Sequence changes in a nanobody designed against an actinomycete oxidoreductase C-terminal domain-containing protein

Target sequence: MPYVWSDQFGLKIQVAGRTDLADEVVPLHGDGLDGGPVRGTVVGYFAGGELVAVAAFGAARYLPRYRSLVAAGAGPAAVSAVAGELRSAATR

Starting nanobody, numbered sequentially along the chain: QVQLQESGGGLVQSGGSLRLSCAASRNNVLILAWGWYRQAPGNQRELVASINFDGITNYVDSVKGRFTISRDIAENTVYLQMNSLNPEDTAVYYCKGDALYGRGLNEYWGKGTQVTVSS

Folding the sequences together gives this model.
């Protein structure tokens, strides 16, 4: 459903859930928040320990799993486990 | 609500330096790009410098070599180091942040900080 395009970065920015609900923003994939490449970056938005949104920067392949976690109100442990699985799959 | 707050303005003699800072009010905001703009009385607001998420910078020609934009991603803060100031740099300086917040990418502005360069 909702996603954002950004001409400034030449890539698709896709959002699942509500970023304005969050009290914390956490990197899930990539190094964009650490000054690395923006493409491939995925960021998680938490409110009260519940995943309320995910933003993907040229990283659409990850969204189906994270959209499901947002819908389920997943906690940090479940999100971390999925992130680990997806990182392992990506190195293959 | 995303709020941006500038600091570091003031009065300085020609040839002097100032360092402007601008911080976002929340750690739940992802700022994708920052800009510094300035507006002197009777003029339109003009871009001075910008920095994107990848750290790529741009400057207006009149400040190249004298001004440096930088940011601290962990502190959600942008800076403008202004060296070799001259009276033509006198203006209100505004920071702008392009933030991923709510329904998408939105621009937000600070209230401005006065920079006055005396001869």
């Amino acid at each position: 459903m909702p996603y954002v395009w950004s001409d400034q970065f030449g890539l698709k920015i896709q959002v699942a859930g509500r970023t304005d609900l969050a009290d914390e923003v956490v990197p899930l994939h990539g190094d964009g928040l650490d000054g690395g490449p923006v493409r491939g970056t995925v960021v998680g938005y938490f409110a009260g320990g519940e995943l309320v949104a995910v933003a993907a920067f040229g990283a659409a392949r990850y969204l189906p799993r994270y959209r499901s976690l947002v819908a389920a109100g997943a906690g940090p442990a479940a999100v971390s486990a999925v992130a680990g699985e997806l990182r392992s799959a990506a190195t293959r | 609500q995303v709020q941006l707050q500038e600091s570091g303005g003031g009065l300085v003699q020609s040839g002097g330096s100032l360092r402007l800072s601008c911080a976002a009010s929340r750690n739940n905001v992802l700022i994708l790009a920052w800009g510094w703009y300035r507006q002197a009385p009777g003029n339109q607001r003009e871009l001075v410098a910008s920095i994107n998420f990848d750290g790529i910078t741009n400057y207006v020609d009149s400040v190249k070599g004298r001004f440096t934009i930088s940011r601290d991603i962990a502190e959600n803060t942008v800076y403008l180091q202004m060296n070799s100031l001259n009276p033509e740099d006198t203006a209100v300086y505004y920071c702008k942040g392009d933030a991923l917040y709510g329904r998408g990418l939105n621009e937000y502005w600070g209230k401005g900080t006065q920079v006055t360069v005396s001869s």

All structures and binding outcomes described here are computed predictions, unsupported by any measurement of affinity.

(1) Asp98→Gly removed a CDR3 side chain that only grazed target Gln8. The variant was predicted to bind more weakly than the starting design, which remained the baseline. It could not be placed reliably on the target. So slight a contact hardly explains this, but glycine may have loosened the loop.

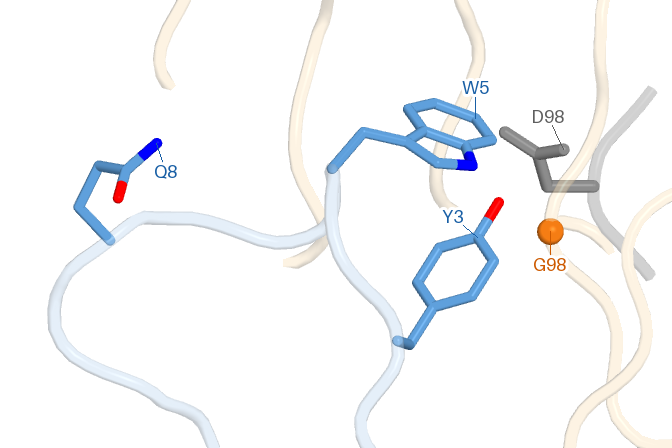
Asp98→Gly near target Tyr3, Trp5 and Gln8, with the old side chain in gray, the new one in orange and target residues in blue. Throughout, dashed lines are the polar contacts of just the one model drawn; the text counts only contacts that most of the models share.

(2) Asn27→Lys altered a CDR1 residue in marginal contact with target Val25. Predicted binding was essentially unchanged, and the baseline was kept. Lysine made no persistent contact, suggesting that this position contributed little.

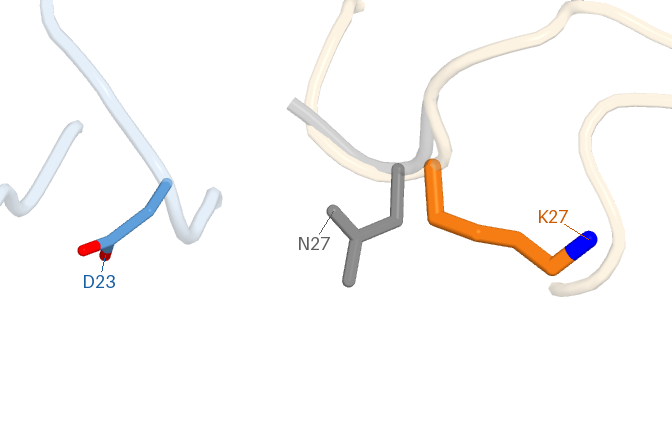
Asn27→Lys near target Asp23.

(3) Val29→Ala/Asp54→Glu/Arg103→Ala changed all three CDRs. Asp54 had rested against target Val38, while Val29 and Arg103 had brushed target Val25 and Val4, respectively. This variant was predicted to bind more tightly and became the baseline. Neither alanine engaged the target, but the longer Glu54 reached target Phe9, Pro37 and Val38 and hydrogen-bonded to the Val38 backbone. Binder Asn28 gained a hydrogen bond to the target Thr19 backbone and left Asp23. Glu54 was a plausible contributor, although this variant alone could not separate the changes.

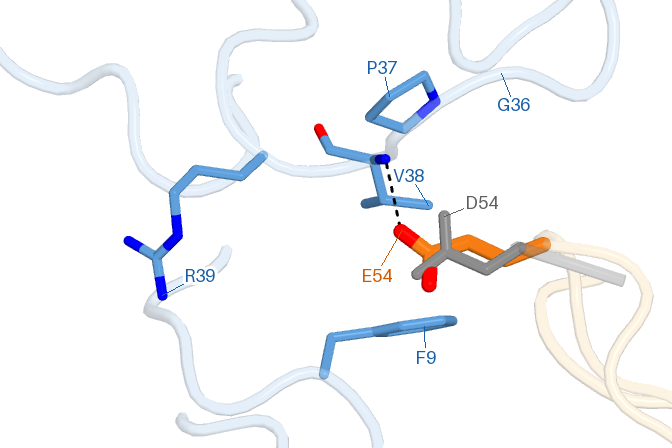
Asp54→Glu beside target Phe9, Pro37 and Val38.

(4) Leu32→Asn/Leu100→Lys/Gly102→Ser replaced a CDR1 leucine lying against target Phe57, a CDR3 leucine against target Ile13 and Val15, and a glycine whose backbone hydrogen-bonded to target Thr19. Much weaker binding was predicted, with no dependable binding geometry. Polar groups probably suited the hydrophobic strand residues poorly, though no single change could be blamed.

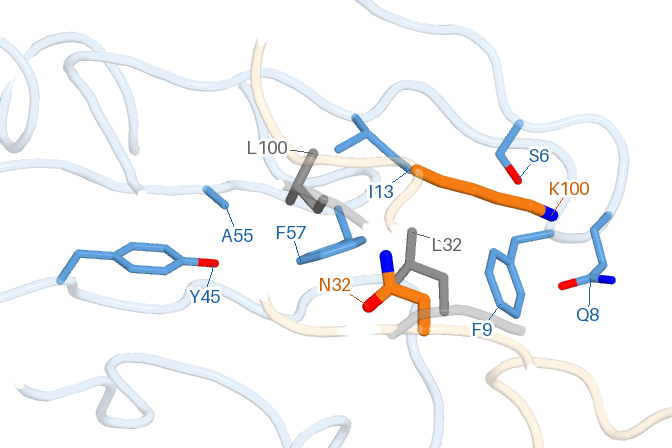
Leu100→Lys and Leu32→Asn, overlaid on the baseline pose, near target Phe9, Ile13 and Phe57.

(5) Glu54→Gln removed the charge from the CDR2 residue that contacted target Phe9, Pro37 and Val38. The variant was predicted to bind more weakly. Glutamine kept only the Val38 contact, without the backbone hydrogen bond, and binder Phe53 lost Val38. Length alone was evidently insufficient, perhaps because a carboxylate is the stronger hydrogen-bond acceptor.

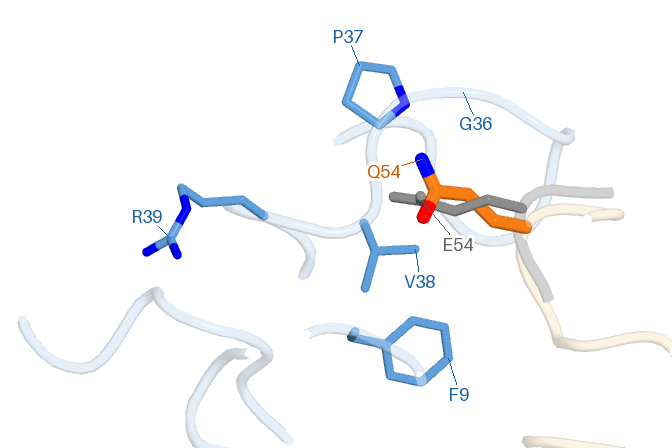
Glu54→Gln beside target Phe9, Pro37 and Val38.

(6) Tyr101→Ser shortened the CDR3 residue that lay against target Asp20. On its own, this change gave far weaker predicted binding and left the nanobody's placement uncertain. The broad aromatic ring probably supplied a contact surface that serine could not.

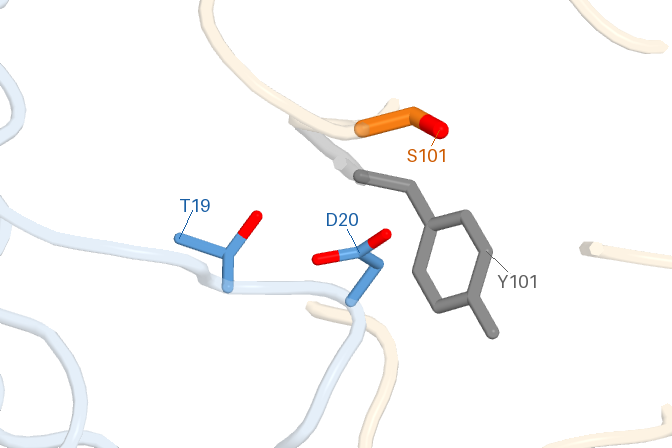
Tyr101→Ser beside target Thr19 and Asp20.

(7) Leu32→Arg/Leu100→Asp/Gly102→Thr put charges in place of the leucines contacting target Phe57, Ile13 and Val15, and added a side chain to the glycine bonded to target Thr19. The variant was predicted to bind much more weakly. No reliable complex emerged. Burying charges against nonpolar residues is costly, and threonine may also have distorted the loop.

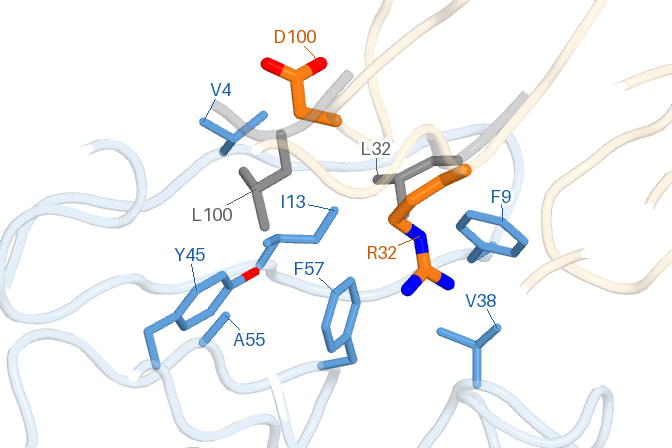
Leu100→Asp and Leu32→Arg, overlaid on the baseline pose, near target Phe9, Ile13 and Phe57.

(8) Glu54→Asp restored the starting residue opposite target Phe9, Pro37 and Val38, keeping the alanines at 29 and 103. Predicted binding became far weaker. Aspartate touched only Val38 and lacked the backbone hydrogen bond; binder Phe53 gained target Phe57, and Leu100 lost target Ile13. This reversal supported a role for Glu54 in variant 3 and, with variant 5, implied that both reach and charge mattered.

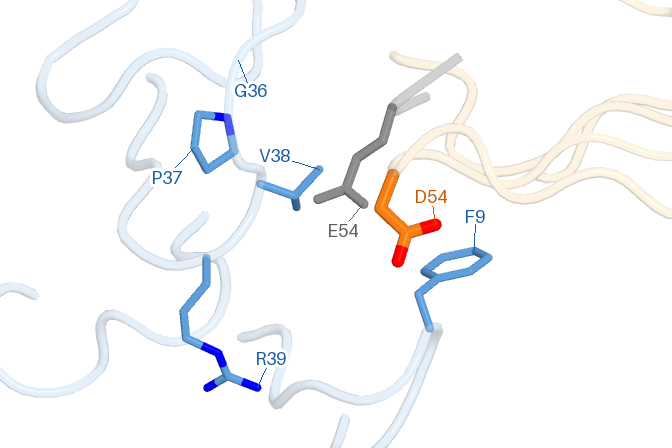
Glu54→Asp beside target Phe9, Pro37 and Val38.

(9) Asn28→Thr replaced a CDR1 residue hydrogen-bonded to the backbone of target Thr19 and Ala22. Tighter binding was predicted, and the variant became the baseline. Threonine gave up those bonds and settled along the target strand at Asp23, Glu24 and Val25, while binder Leu30 moved from target Phe57 to Val43. A close fit of the small branched side chain apparently outweighed the lost bonds.

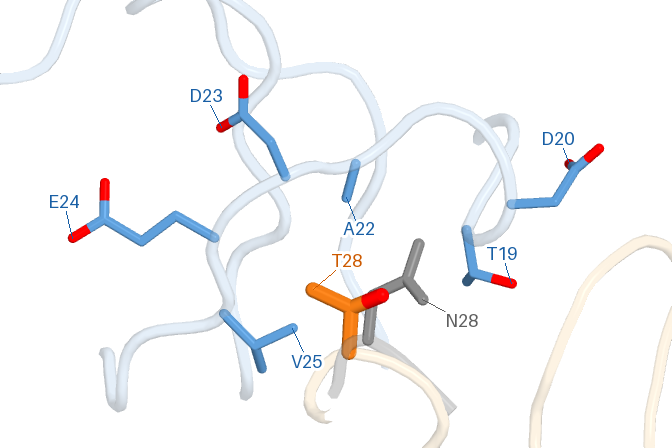
Asn28→Thr beside target Thr19 and Ala22 through Val25.

(10) Thr28→Phe enlarged the residue lying along target Asp23, Glu24 and Val25. The variant was predicted to bind more weakly. The ring contacted target Ala22, Asp23 and Val25, but binder Leu30 lost target Leu33 and Val43, and Glu54 lost target Phe9. The extra bulk may have levered neighboring residues away.

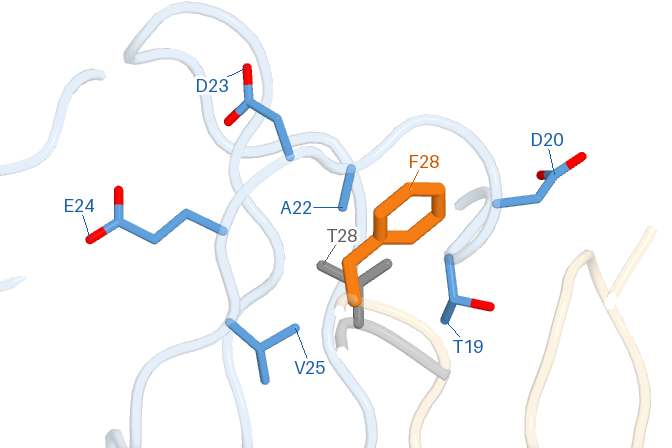
Thr28→Phe beside target Ala22 through Val25.

(11) Leu30→Phe/Gly104→Arg/Leu105→Val changed a CDR1 leucine seated against target Leu33 and Val43, and two CDR3 residues that skimmed target Val4. Binding was predicted to be much weaker, and the nanobody shifted. Phe30 spread over target Gly32, Leu33, Val38, Val43 and Phe57, while Arg104 and Val105 made only glancing contacts. Binder Phe53 traded target Gly32 and Leu33 for Leu11, Thr28 lost target Asp23, and Leu100 gained target Thr19. Phe30 may have displaced Phe53, although its effect was not isolated here.

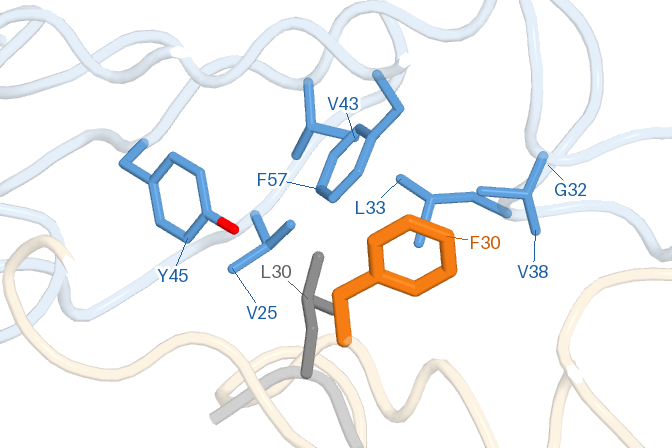
Leu30→Phe among target Gly32, Leu33, Val38, Val43 and Phe57.

(12) Asn52→Thr introduced a branched side chain at the CDR2 position touching target Phe9. The prediction was for weaker binding. Threonine retained that contact, but binder Glu54 lost Phe9 and Leu100 lost target Ile13. The altered shape may have disturbed the seating of the surrounding loops.

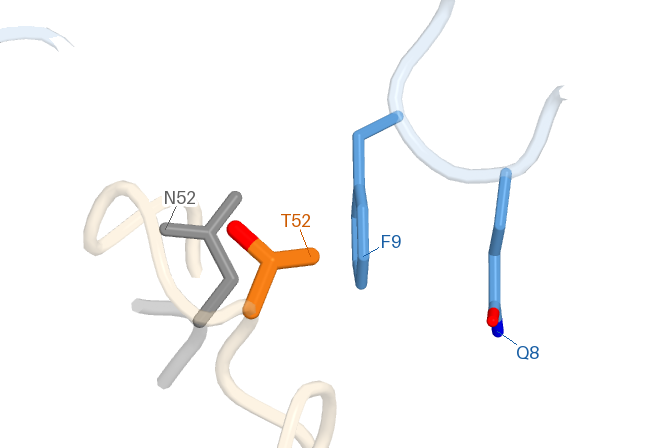
Asn52→Thr beside target Gln8 and Phe9.

(13) Leu30→Phe/Asp98→Lys/Leu105→Ile combined changes at the leucine against target Leu33 and Val43, an aspartate without lasting target contact, and a leucine grazing target Val4. The variant was predicted to bind far more weakly and could not be positioned reliably. Crowding at 30 or charge reversal at 98 could each have contributed.

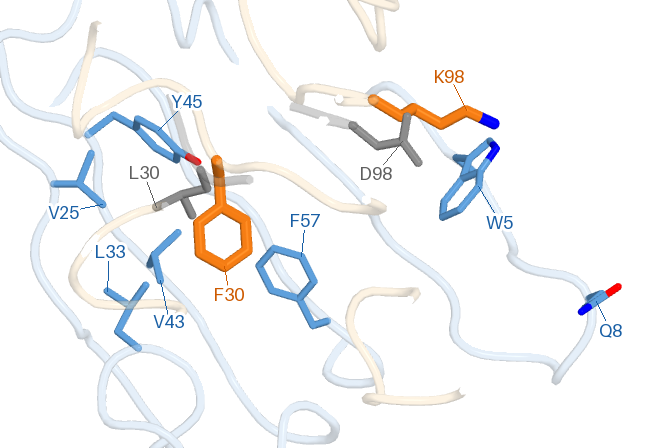
Leu30→Phe and Asp98→Lys, with target Gln8, Leu33, Val43 and Phe57.

(14) Leu30→Met/Glu54→Asn/Gly104→Trp replaced the leucine against target Leu33 and Val43, the glutamate bonded to the target Val38 backbone, and a glycine near target Val4. Far weaker binding was predicted, and the orientation was unresolved. Asparagine lacks both the reach and the charge of glutamate, consistent with variants 5 and 8, but the other changes may also have mattered.

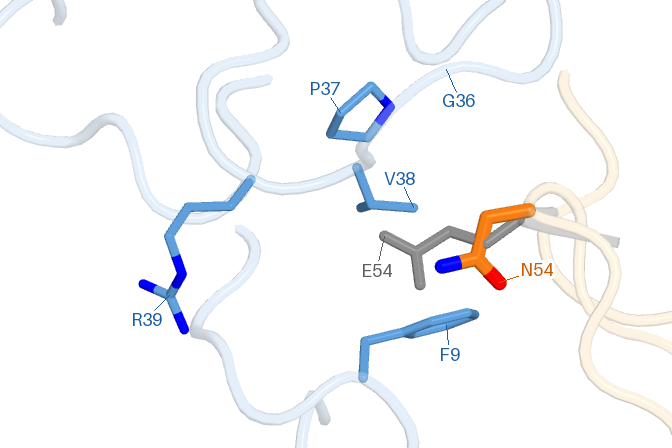
Glu54→Asn beside target Phe9, Pro37 and Val38.

(15) Leu32→Tyr/Ala33→Asn/Gly102→Lys enlarged three residues: Leu32 had contacted target Phe9 and Phe57, Ala33 had brushed target Gln8, and Gly102 had hydrogen-bonded to target Thr19. This combination was predicted to bind much more weakly. With no trustworthy model of the complex, crowding was only a possible explanation.

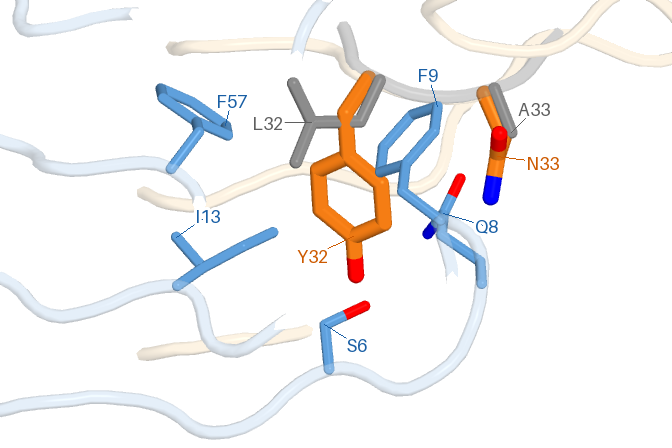
Leu32→Tyr and Ala33→Asn, overlaid on the baseline pose, near target Gln8, Phe9 and Phe57.

(16) Asn52→Gln lengthened the amide side chain next to target Phe9. Predicted binding weakened. Glutamine contacted target Gln8 instead, binder Leu30 exchanged target Val43 for Phe57, and Leu100 lost target Ile13. Together with variant 12, this suggested a site suited to the length and shape of asparagine.

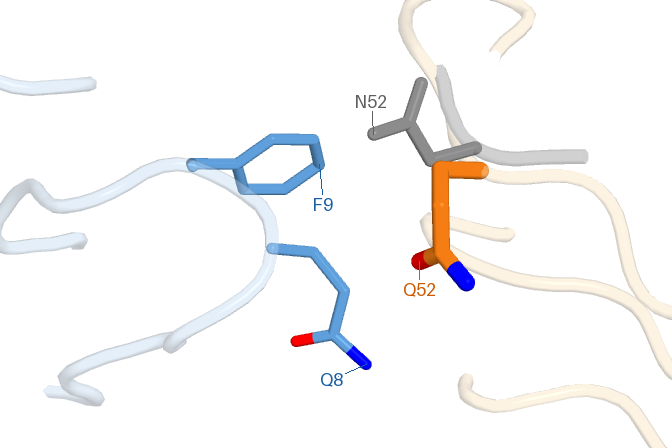
Asn52→Gln beside target Gln8 and Phe9.

(17) Phe53→Met replaced the CDR2 ring that lay against target Phe9, Gly32, Leu33 and Val38. The variant was predicted to bind more tightly and became the baseline. Methionine kept these contacts except Phe9. Binder Asn52 now touched and hydrogen-bonded to target Gln8, and Leu30 moved from target Val43 to Phe57. The slimmer, flexible side chain probably preserved the hydrophobic contact while letting its neighbor settle.

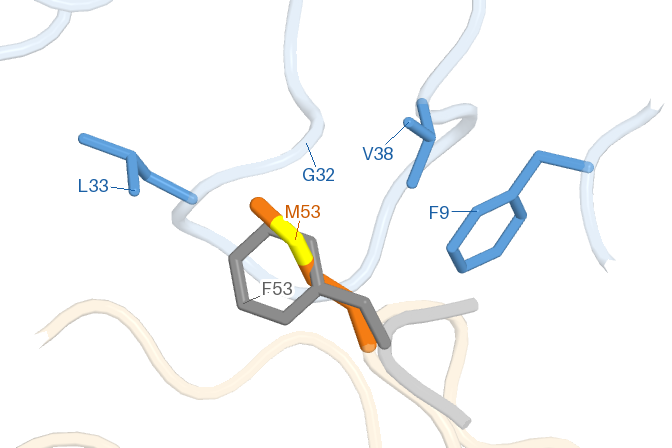
Phe53→Met among target Phe9, Gly32, Leu33 and Val38.

(18) Leu30→Phe, made alone, enlarged the residue contacting target Leu33 and Phe57. Much weaker binding was predicted, so the baseline stood. Phenylalanine kept both partners, but binder Met53 lost target Leu33 and Asn52 lost its hydrogen bond to target Gln8. As variant 11 had suggested, a ring here seemed to crowd CDR2 off the target.

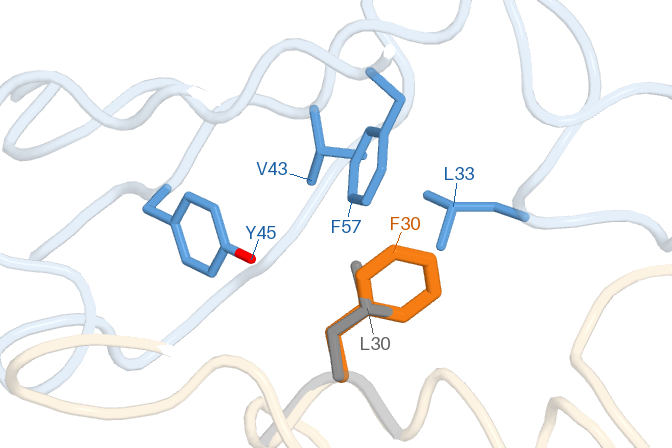
Leu30→Phe among target Leu33, Val43, Tyr45 and Phe57.

The best design was variant 17, carrying Asn28→Thr/Val29→Ala/Phe53→Met/Asp54→Glu/Arg103→Ala. It was predicted to bind far more tightly than the starting nanobody, with a confidently modelled interface.

Final sequence: QVQLQESGGGLVQSGGSLRLSCAASRNTALILAWGWYRQAPGNQRELVASINMEGITNYVDSVKGRFTISRDIAENTVYLQMNSLNPEDTAVYYCKGDALYGAGLNEYWGKGTQVTVSS

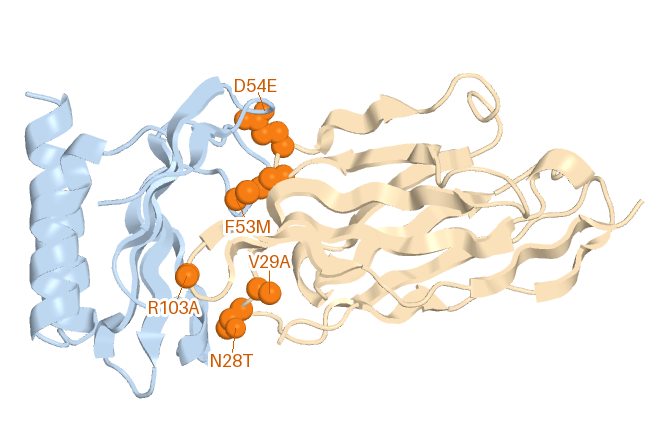
The final complex, with the target in pale blue, the nanobody in pale orange and side chains that differ from the start as orange spheres.

Overall, the predictions favored medium-sized aliphatic side chains over the target's hydrophobic surface: binder Leu30 against Leu33 and Phe57, Met53 against Gly32, Leu33 and Val38, Leu32 against Phe57, and Leu100 against Ile13 and Phe57. Around these, they favored a compact Thr28 along target Asp23 to Val25, Asn52 beside target Gln8 and Phe9, and a long, acidic Glu54 reaching the target Val38 backbone. In CDR3, they favored an aromatic Tyr101 against target Asp20 and retention of Gly102, whose backbone bonded to target Thr19.

The predictions disfavored phenylalanine at 28 and 30, and preferred methionine to it at 53. They also argued against a shorter or neutral residue at 54, threonine or glutamine at 52, serine at 101 and glycine at 98. Polar or charged replacements at 32 and 100, and side chains at 102, appeared unfavorable, but were tested only in combination.